Reshaping a nanobody against an XRE family regulator

A methionine sits in a loop beside alanine-rich helices on this target, an XRE family transcriptional regulator from Beijerinckiaceae. The binder was a 114-residue nanobody, numbered sequentially along its chain. All structures and binding outcomes here were computed, and none was measured.

Target: MTAEQLRAARAMLRMEQSALAAASGVSVETVKRLERMQGHLSETRVATIKALRDALEAAGVEFLGENGGGVGVRLKVRSEAVADLTRRIEALQADMTPEPSNEKPSPRKAMKQLRRARDQNELTDLKNRRATSRREASK

Starting nanobody: DVQLQESGGGLVQAGGSLRLSCAASGSISRFVILGWWRQAPGKEREFVARIFNSDRKLLADSVKGRFTISIDSAENTLALQMNRLKPEDTAVYYCFAARRRTYWGQGTQVTVSS

The two are predicted to dock like this:
């Protein structure tokens, strides 16, 4: 992994250095230092490079090797992300609190309404994220 | 802003178990990355675990096989199950949630006595 790949991957994810550090277990100072370098990070501990790479790959980046086309990064094909979002949508829909009806106003009814409103907001958010991922995959 | 609140900390004997929870003020699903760091007295914060998109998990080597990270969609919480606790696990445990920025909880104390 090169410093250029590290910078490009984080930029494509629109991720702050502190978010990458939190996700990888690497200090923010280390992320900053590595991003100021050039070329291969060959003097950096293998465990540190693996931690950063694993975090960025889990977040949706694919690292392009020197074998067969030069070094680079790209966003993964969104079909896997669409599948993950679909699973989350289906789980939420199966577990959603039913709409309260004909029940007297009470603290219990109010809690059910609040829970349902939260679930509806989450469902809308997940569906919007899936739609965005589908559009990007078809480009 | 996002507010995160940890719970489930406390005092436990070595070999025991605790389950930490982290609740968010909004839907936890809007974050890409969720996880835990810890800080022992006089030490820097140390990574414990994180989960991406409710799926891809990473745990620190020092806790692998003993700790489990998960998301409870029904409860809208991030959880850390801690088994076979050791005195060196004594720390304040902080949850975090991130998409672009990182948000942190205020922490919960875990004390493991010998």

The starting model lay against target residues Met15 to Gly25 and Ala55 to Ala59. Each design was built on the best one so far, called the baseline.

The first design, R50Y in CDR2, was predicted to suffer a large loss in affinity. Binder Arg50 had rested against target Ala23 and hydrogen-bonded to its backbone. A rigid tyrosine probably could not reproduce that reach, although the variant gave no reliable pose to inspect.

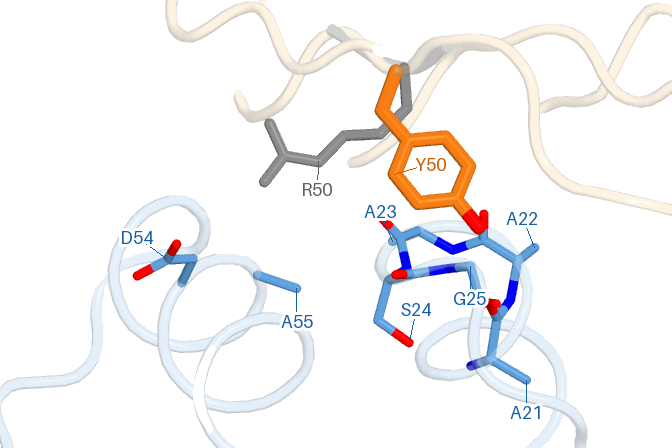
R50Y is overlaid on the earlier pose near target Ala23, with the old side chain gray, the new one orange and target residues blue. Each close-up shows one of several predicted models, with close polar atoms joined by dashes; some don't hold up in repeat predictions, and the text doesn't count them.

Against the target, the CDR3 variant T102V performed far better than the baseline in the prediction. Binder Thr102 had hydrogen-bonded to the backbone of target Ala19. Valine, similar in shape but nonpolar, lay against target Ser18 and Ala19, and the pose shifted, bringing binder Phe96 onto target Ala23. Nonpolar packing apparently suited this helix better than the hydrogen bond. T102V was carried forward.

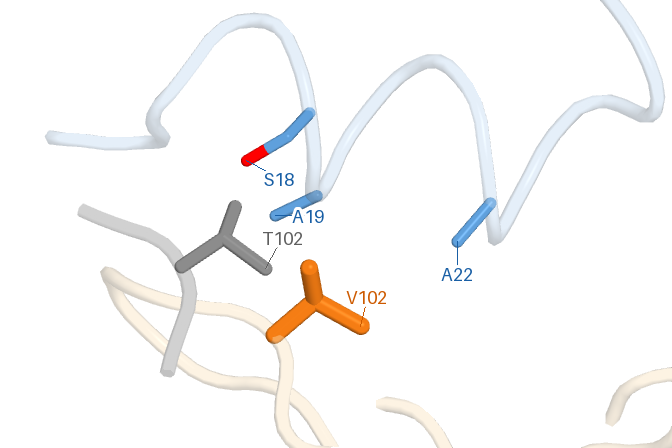
T102V is shown with target Ser18, Ala19 and Ala22.

The binder bearing R56N in CDR2 and V102T in CDR3 was expected to stick far worse than the baseline. It found no dependable pose. Binder Arg56 had hydrogen-bonded to the backbone of target Ala58, but undoing the valine could alone explain the loss, so the asparagine could not be judged.

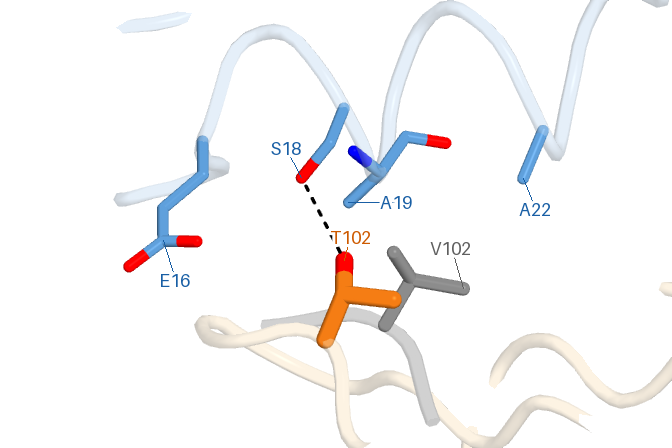
V102T is shown with target Glu16, Ser18, Ala19 and Ala22.

R30Y in CDR1 brought essentially no change in predicted affinity. Neither side chain touched the target consistently, and the mutation was dropped.

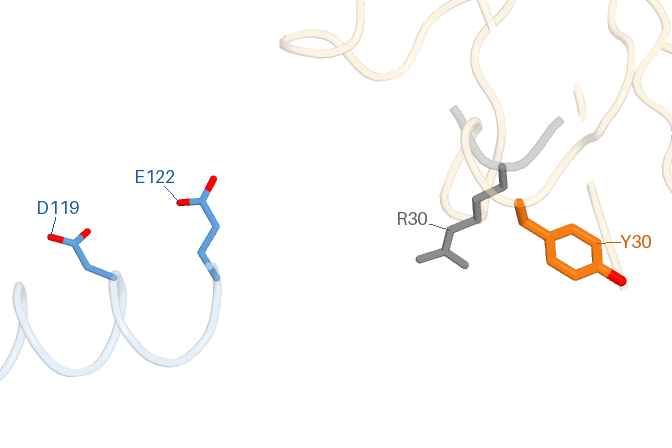
R30Y is shown with target Asp119 and Glu122.

The S27K variant, also in CDR1, was modelled as on par with the baseline. Like the serine, the longer, charged lysine found no lasting partner on the target.

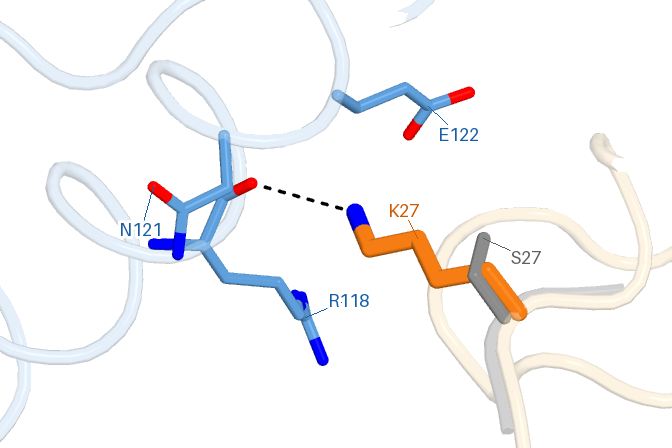
S27K is shown near target Arg118, Asn121 and Glu122, with the old binder overlaid on the new pose.

With F96R in CDR3, the binder was predicted to hold the target far worse. Binder Phe96 had covered target Ala22 and Ala23, whose methyl groups offer a charge no partner. The arginine instead formed a salt bridge and a hydrogen bond with target Asp95 in a different pose, which apparently did not replace the original fit.

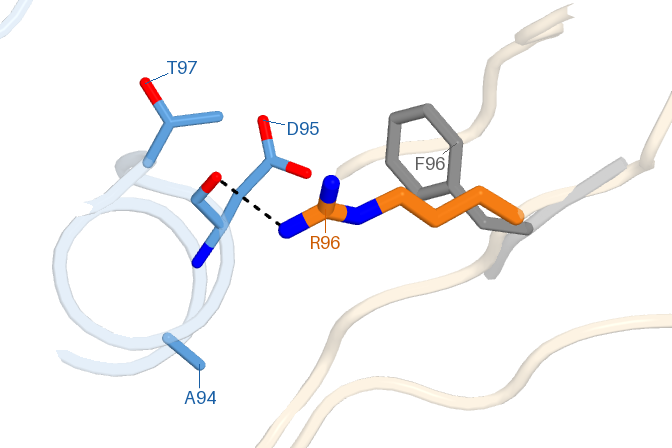
F96R is shown near target Ala94, Asp95 and Thr97, with the old binder overlaid on the new pose.

F96Y caused a large loss in computed affinity. Tyrosine adds only a hydroxyl to the ring, yet no trustworthy pose emerged. The snug contact with target Ala22 and Ala23 may have left little room for a polar atom.

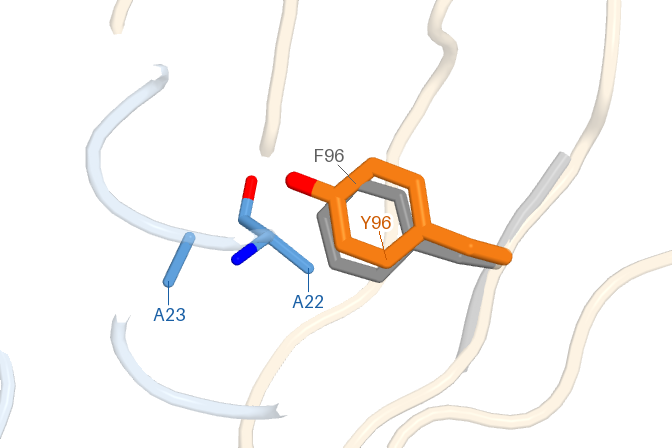
F96Y is overlaid on the earlier pose beside target Ala22 and Ala23.

The CDR1 variant S29Y performed about as well as the baseline in the prediction. Binder Ser29 had hydrogen-bonded to target Glu122 at the start but had no stable contact in this baseline. Tyrosine leaned on that glutamate in a shifted pose, to no evident benefit, and was not kept.

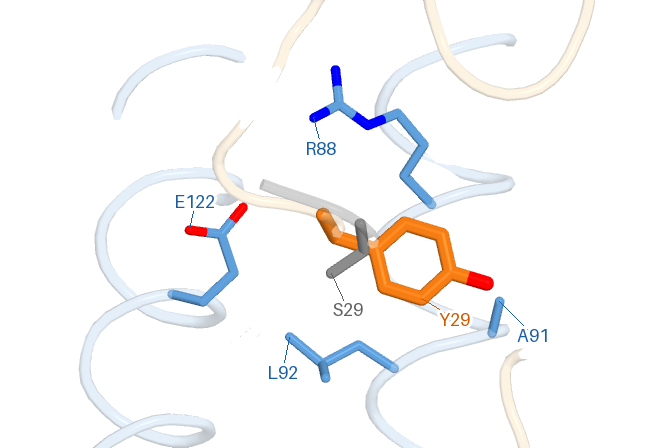
S29Y is shown with target Arg88, Ala91, Leu92 and Glu122.

The binder carrying S29D and R56N was expected to stick better than the baseline. As the pose shifted, binder Asp29 formed salt bridges with target Lys127 and Arg130, plus a backbone hydrogen bond to the latter. Binder Asn56 stayed against target Ala58, giving up the arginine's hydrogen bond but also removing a positive charge near target Lys76. Either added attraction or reduced repulsion could have helped, and both mutations entered the baseline.

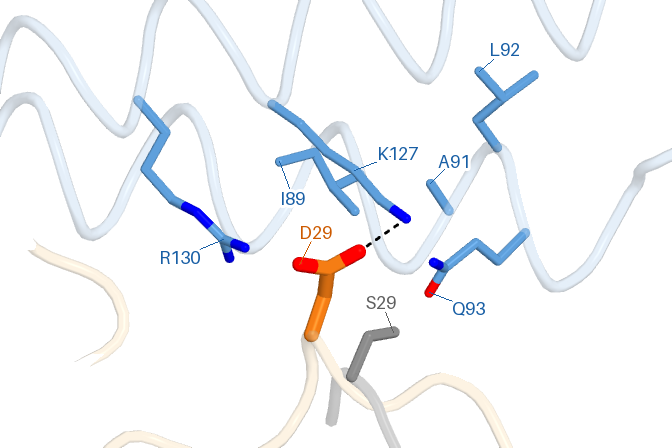
S29D is shown with nearby target residues, including Lys127 and Arg130.

R101Q in CDR3 left predicted affinity about the same. Glutamine lay against target Glu16 as the arginine had, suggesting that a positive charge was not essential here. The baseline kept Arg101.

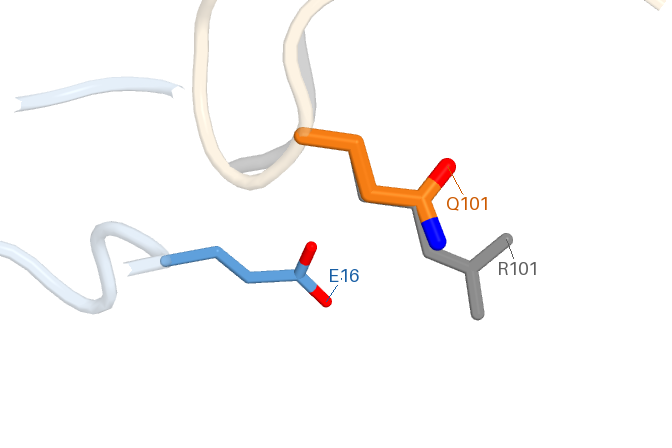
R101Q is shown beside target Glu16, with the old binder overlaid on the new pose.

Combining R30K in CDR1 with R50F in CDR2 gave far worse computed performance. No reliable pose was found. Binder Arg30 had only grazed target Glu90, whereas phenylalanine could not supply Arg50's hydrogen bond to target Ala23. Given the earlier tyrosine result, position 50 was the likelier cause, though this pair did not isolate it.

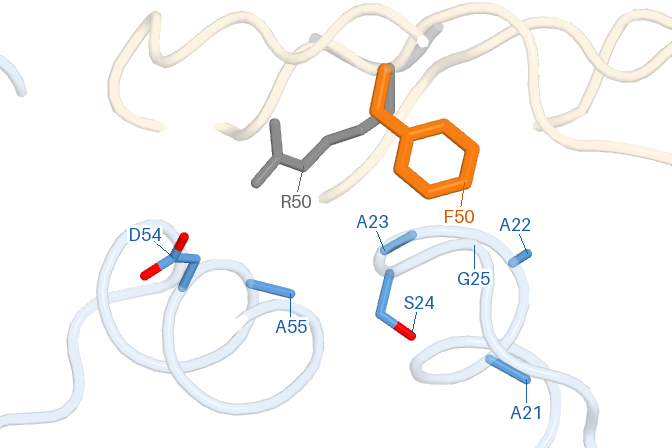
R50F is overlaid on the earlier pose near target Ala22, Ala23 and Asp54.

The binder with S54V in CDR2 was predicted to stick worse than the baseline. The serine had brushed target Ala58 and Arg135, and the valine brushed target Asp84 and Arg87 in a shifted pose. Such faint contacts did not explain the loss.

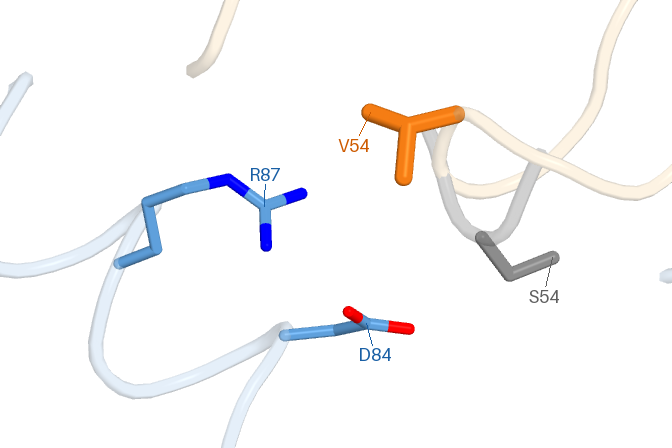
S54V is shown near target Asp84 and Arg87, with the old binder overlaid on the new pose.

F52I in CDR2 produced a gain in predicted affinity. Isoleucine covered target Ala55, Ala58 and Ala59, just as phenylalanine had, and neighboring binder Asn53 gained a hydrogen bond to the backbone of target Ala58. The smaller, branched side chain may have let the loop settle closer to the helix. Ile52 joined the baseline.

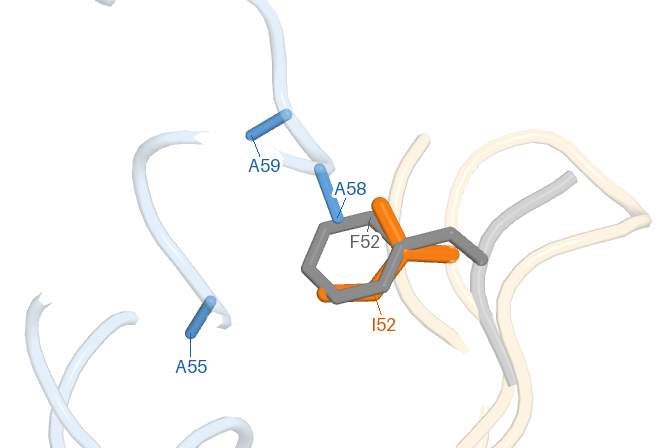
F52I is shown with target Ala55, Ala58 and Ala59.

The S54G variant performed on par with the baseline in the model. Neither serine nor glycine engaged the target steadily from this CDR2 position, and the serine stayed.

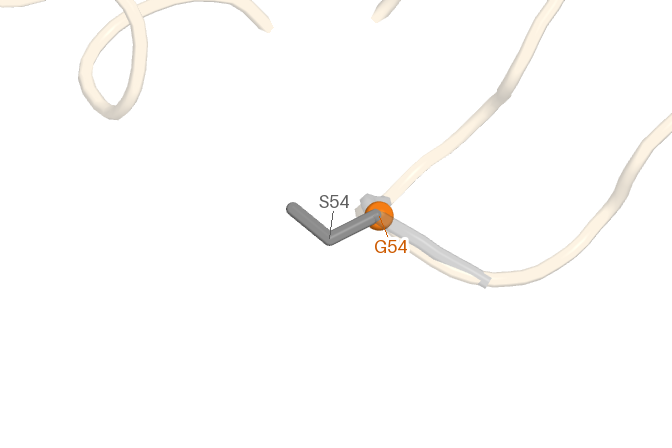
S54G is shown with the old binder overlaid on the new pose and no target residue close enough to draw.

Bearing N56S in CDR2 and F96Y in CDR3, the binder was expected to stick far worse. Binder Ser56 only skimmed target Ala58, where asparagine had packed. Binder Tyr96 lost target Ala23 and hydrogen-bonded to the backbone of target Ala22, while framework Trp37 lost its own bond to that backbone and framework Trp104 lost contact with the same alanine. The hydroxyl may have displaced the tryptophans, consistent with F96Y alone, though the serine could have contributed.

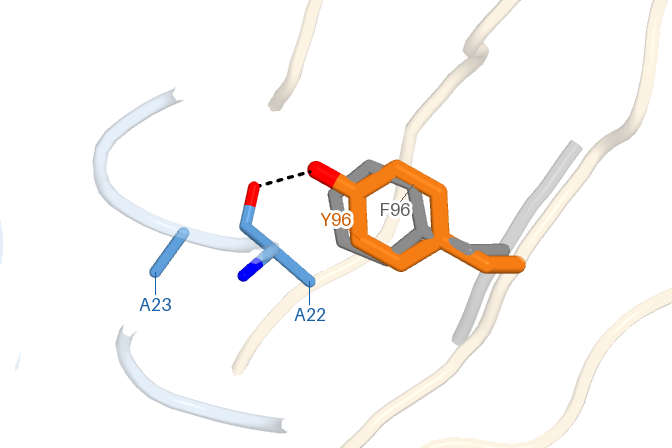
F96Y is shown with target Ala22 and Ala23.

The CDR3 pair A98W and R101E led to a large loss in predicted affinity. Binder Ala98 had scarcely reached target Ala19, and tryptophan pressed against both it and target Met15. Binder Arg101, by now salt-bridged to target Glu16, became a glutamate that paired with target Arg118 instead. The pose shifted and made new contacts elsewhere, but binder Ile33 left target Met15, binder Ile52 left target Ala59, and binder Arg100 lost its backbone hydrogen bond with target Glu16. Crowding, charge repulsion or both could have been responsible.

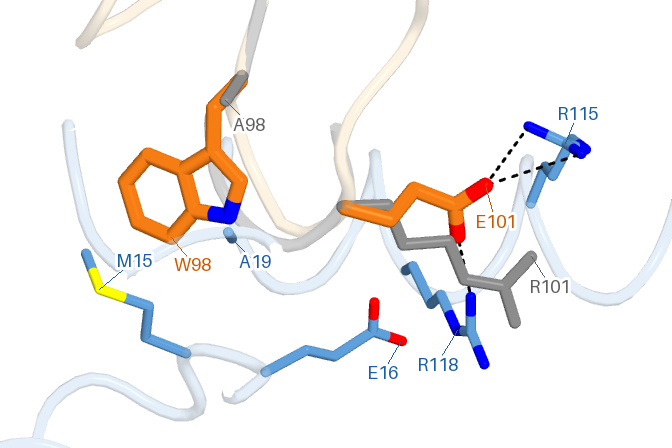
A98W and R101E are shown near target Met15, Glu16, Ala19 and Arg118, with the old binder overlaid on the new pose.

The CDR2 variant I52M performed far worse than the baseline in the prediction. Methionine kept target Ala55 and Ala58 but lost Ala59, which both isoleucine and phenylalanine had reached. A flexible, unbranched chain seemed to cover this patch less well.

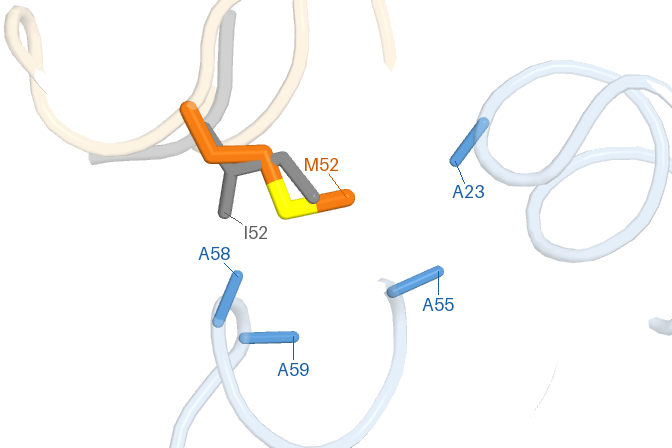
I52M is shown with target Ala23, Ala55, Ala58 and Ala59.

The best design overall carried S29D, F52I, R56N and T102V. It had a confidently modelled interface and was predicted to bind far better than the starting nanobody.

Its sequence: DVQLQESGGGLVQAGGSLRLSCAASGSIDRFVILGWWRQAPGKEREFVARIINSDNKLLADSVKGRFTISIDSAENTLALQMNRLKPEDTAVYYCFAARRRVYWGQGTQVTVSS

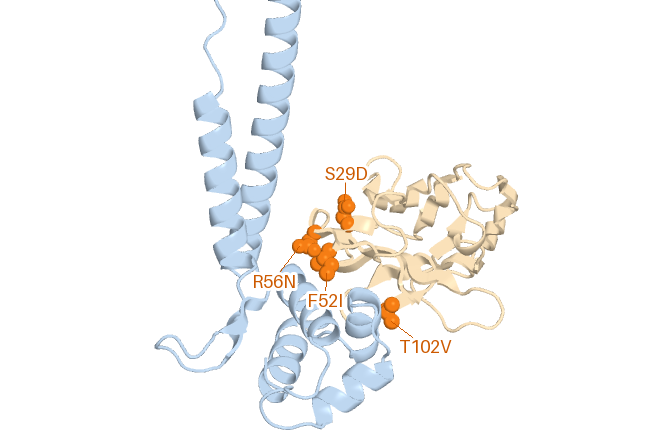
The final complex is shown with the target pale blue, the binder pale orange and the changed side chains as orange spheres.

Against this target, the predictions favored close nonpolar packing on the alanine-rich helices, supported by hydrogen bonds to the target backbone. Target Ala22 and Ala23 formed the center, met by binder Phe96 and Arg50 along with the unvaried Ile33, Trp37 and Trp104. Compact, branched side chains were preferred on either side: binder Val102 on target Ser18 and Ala19, and binder Ile52 on target Ala55, Ala58 and Ala59. Binder Asn53 and Asn56 also met target Ala58, while binder Arg100 and Arg101 paired with target Glu16, although glutamine had been tolerated at 101. The salt bridges of binder Asp29 did not persist in the final model, so their value remained uncertain.

The predictions argued against aromatic rings at binder position 50, a hydroxyl or positive charge at 96, threonine at 102, methionine at 52, valine at 54, and tryptophan at 98 combined with glutamate at 101. New contacts with distant parts of the target did not make up for disturbing the fit on the alanine-rich helices.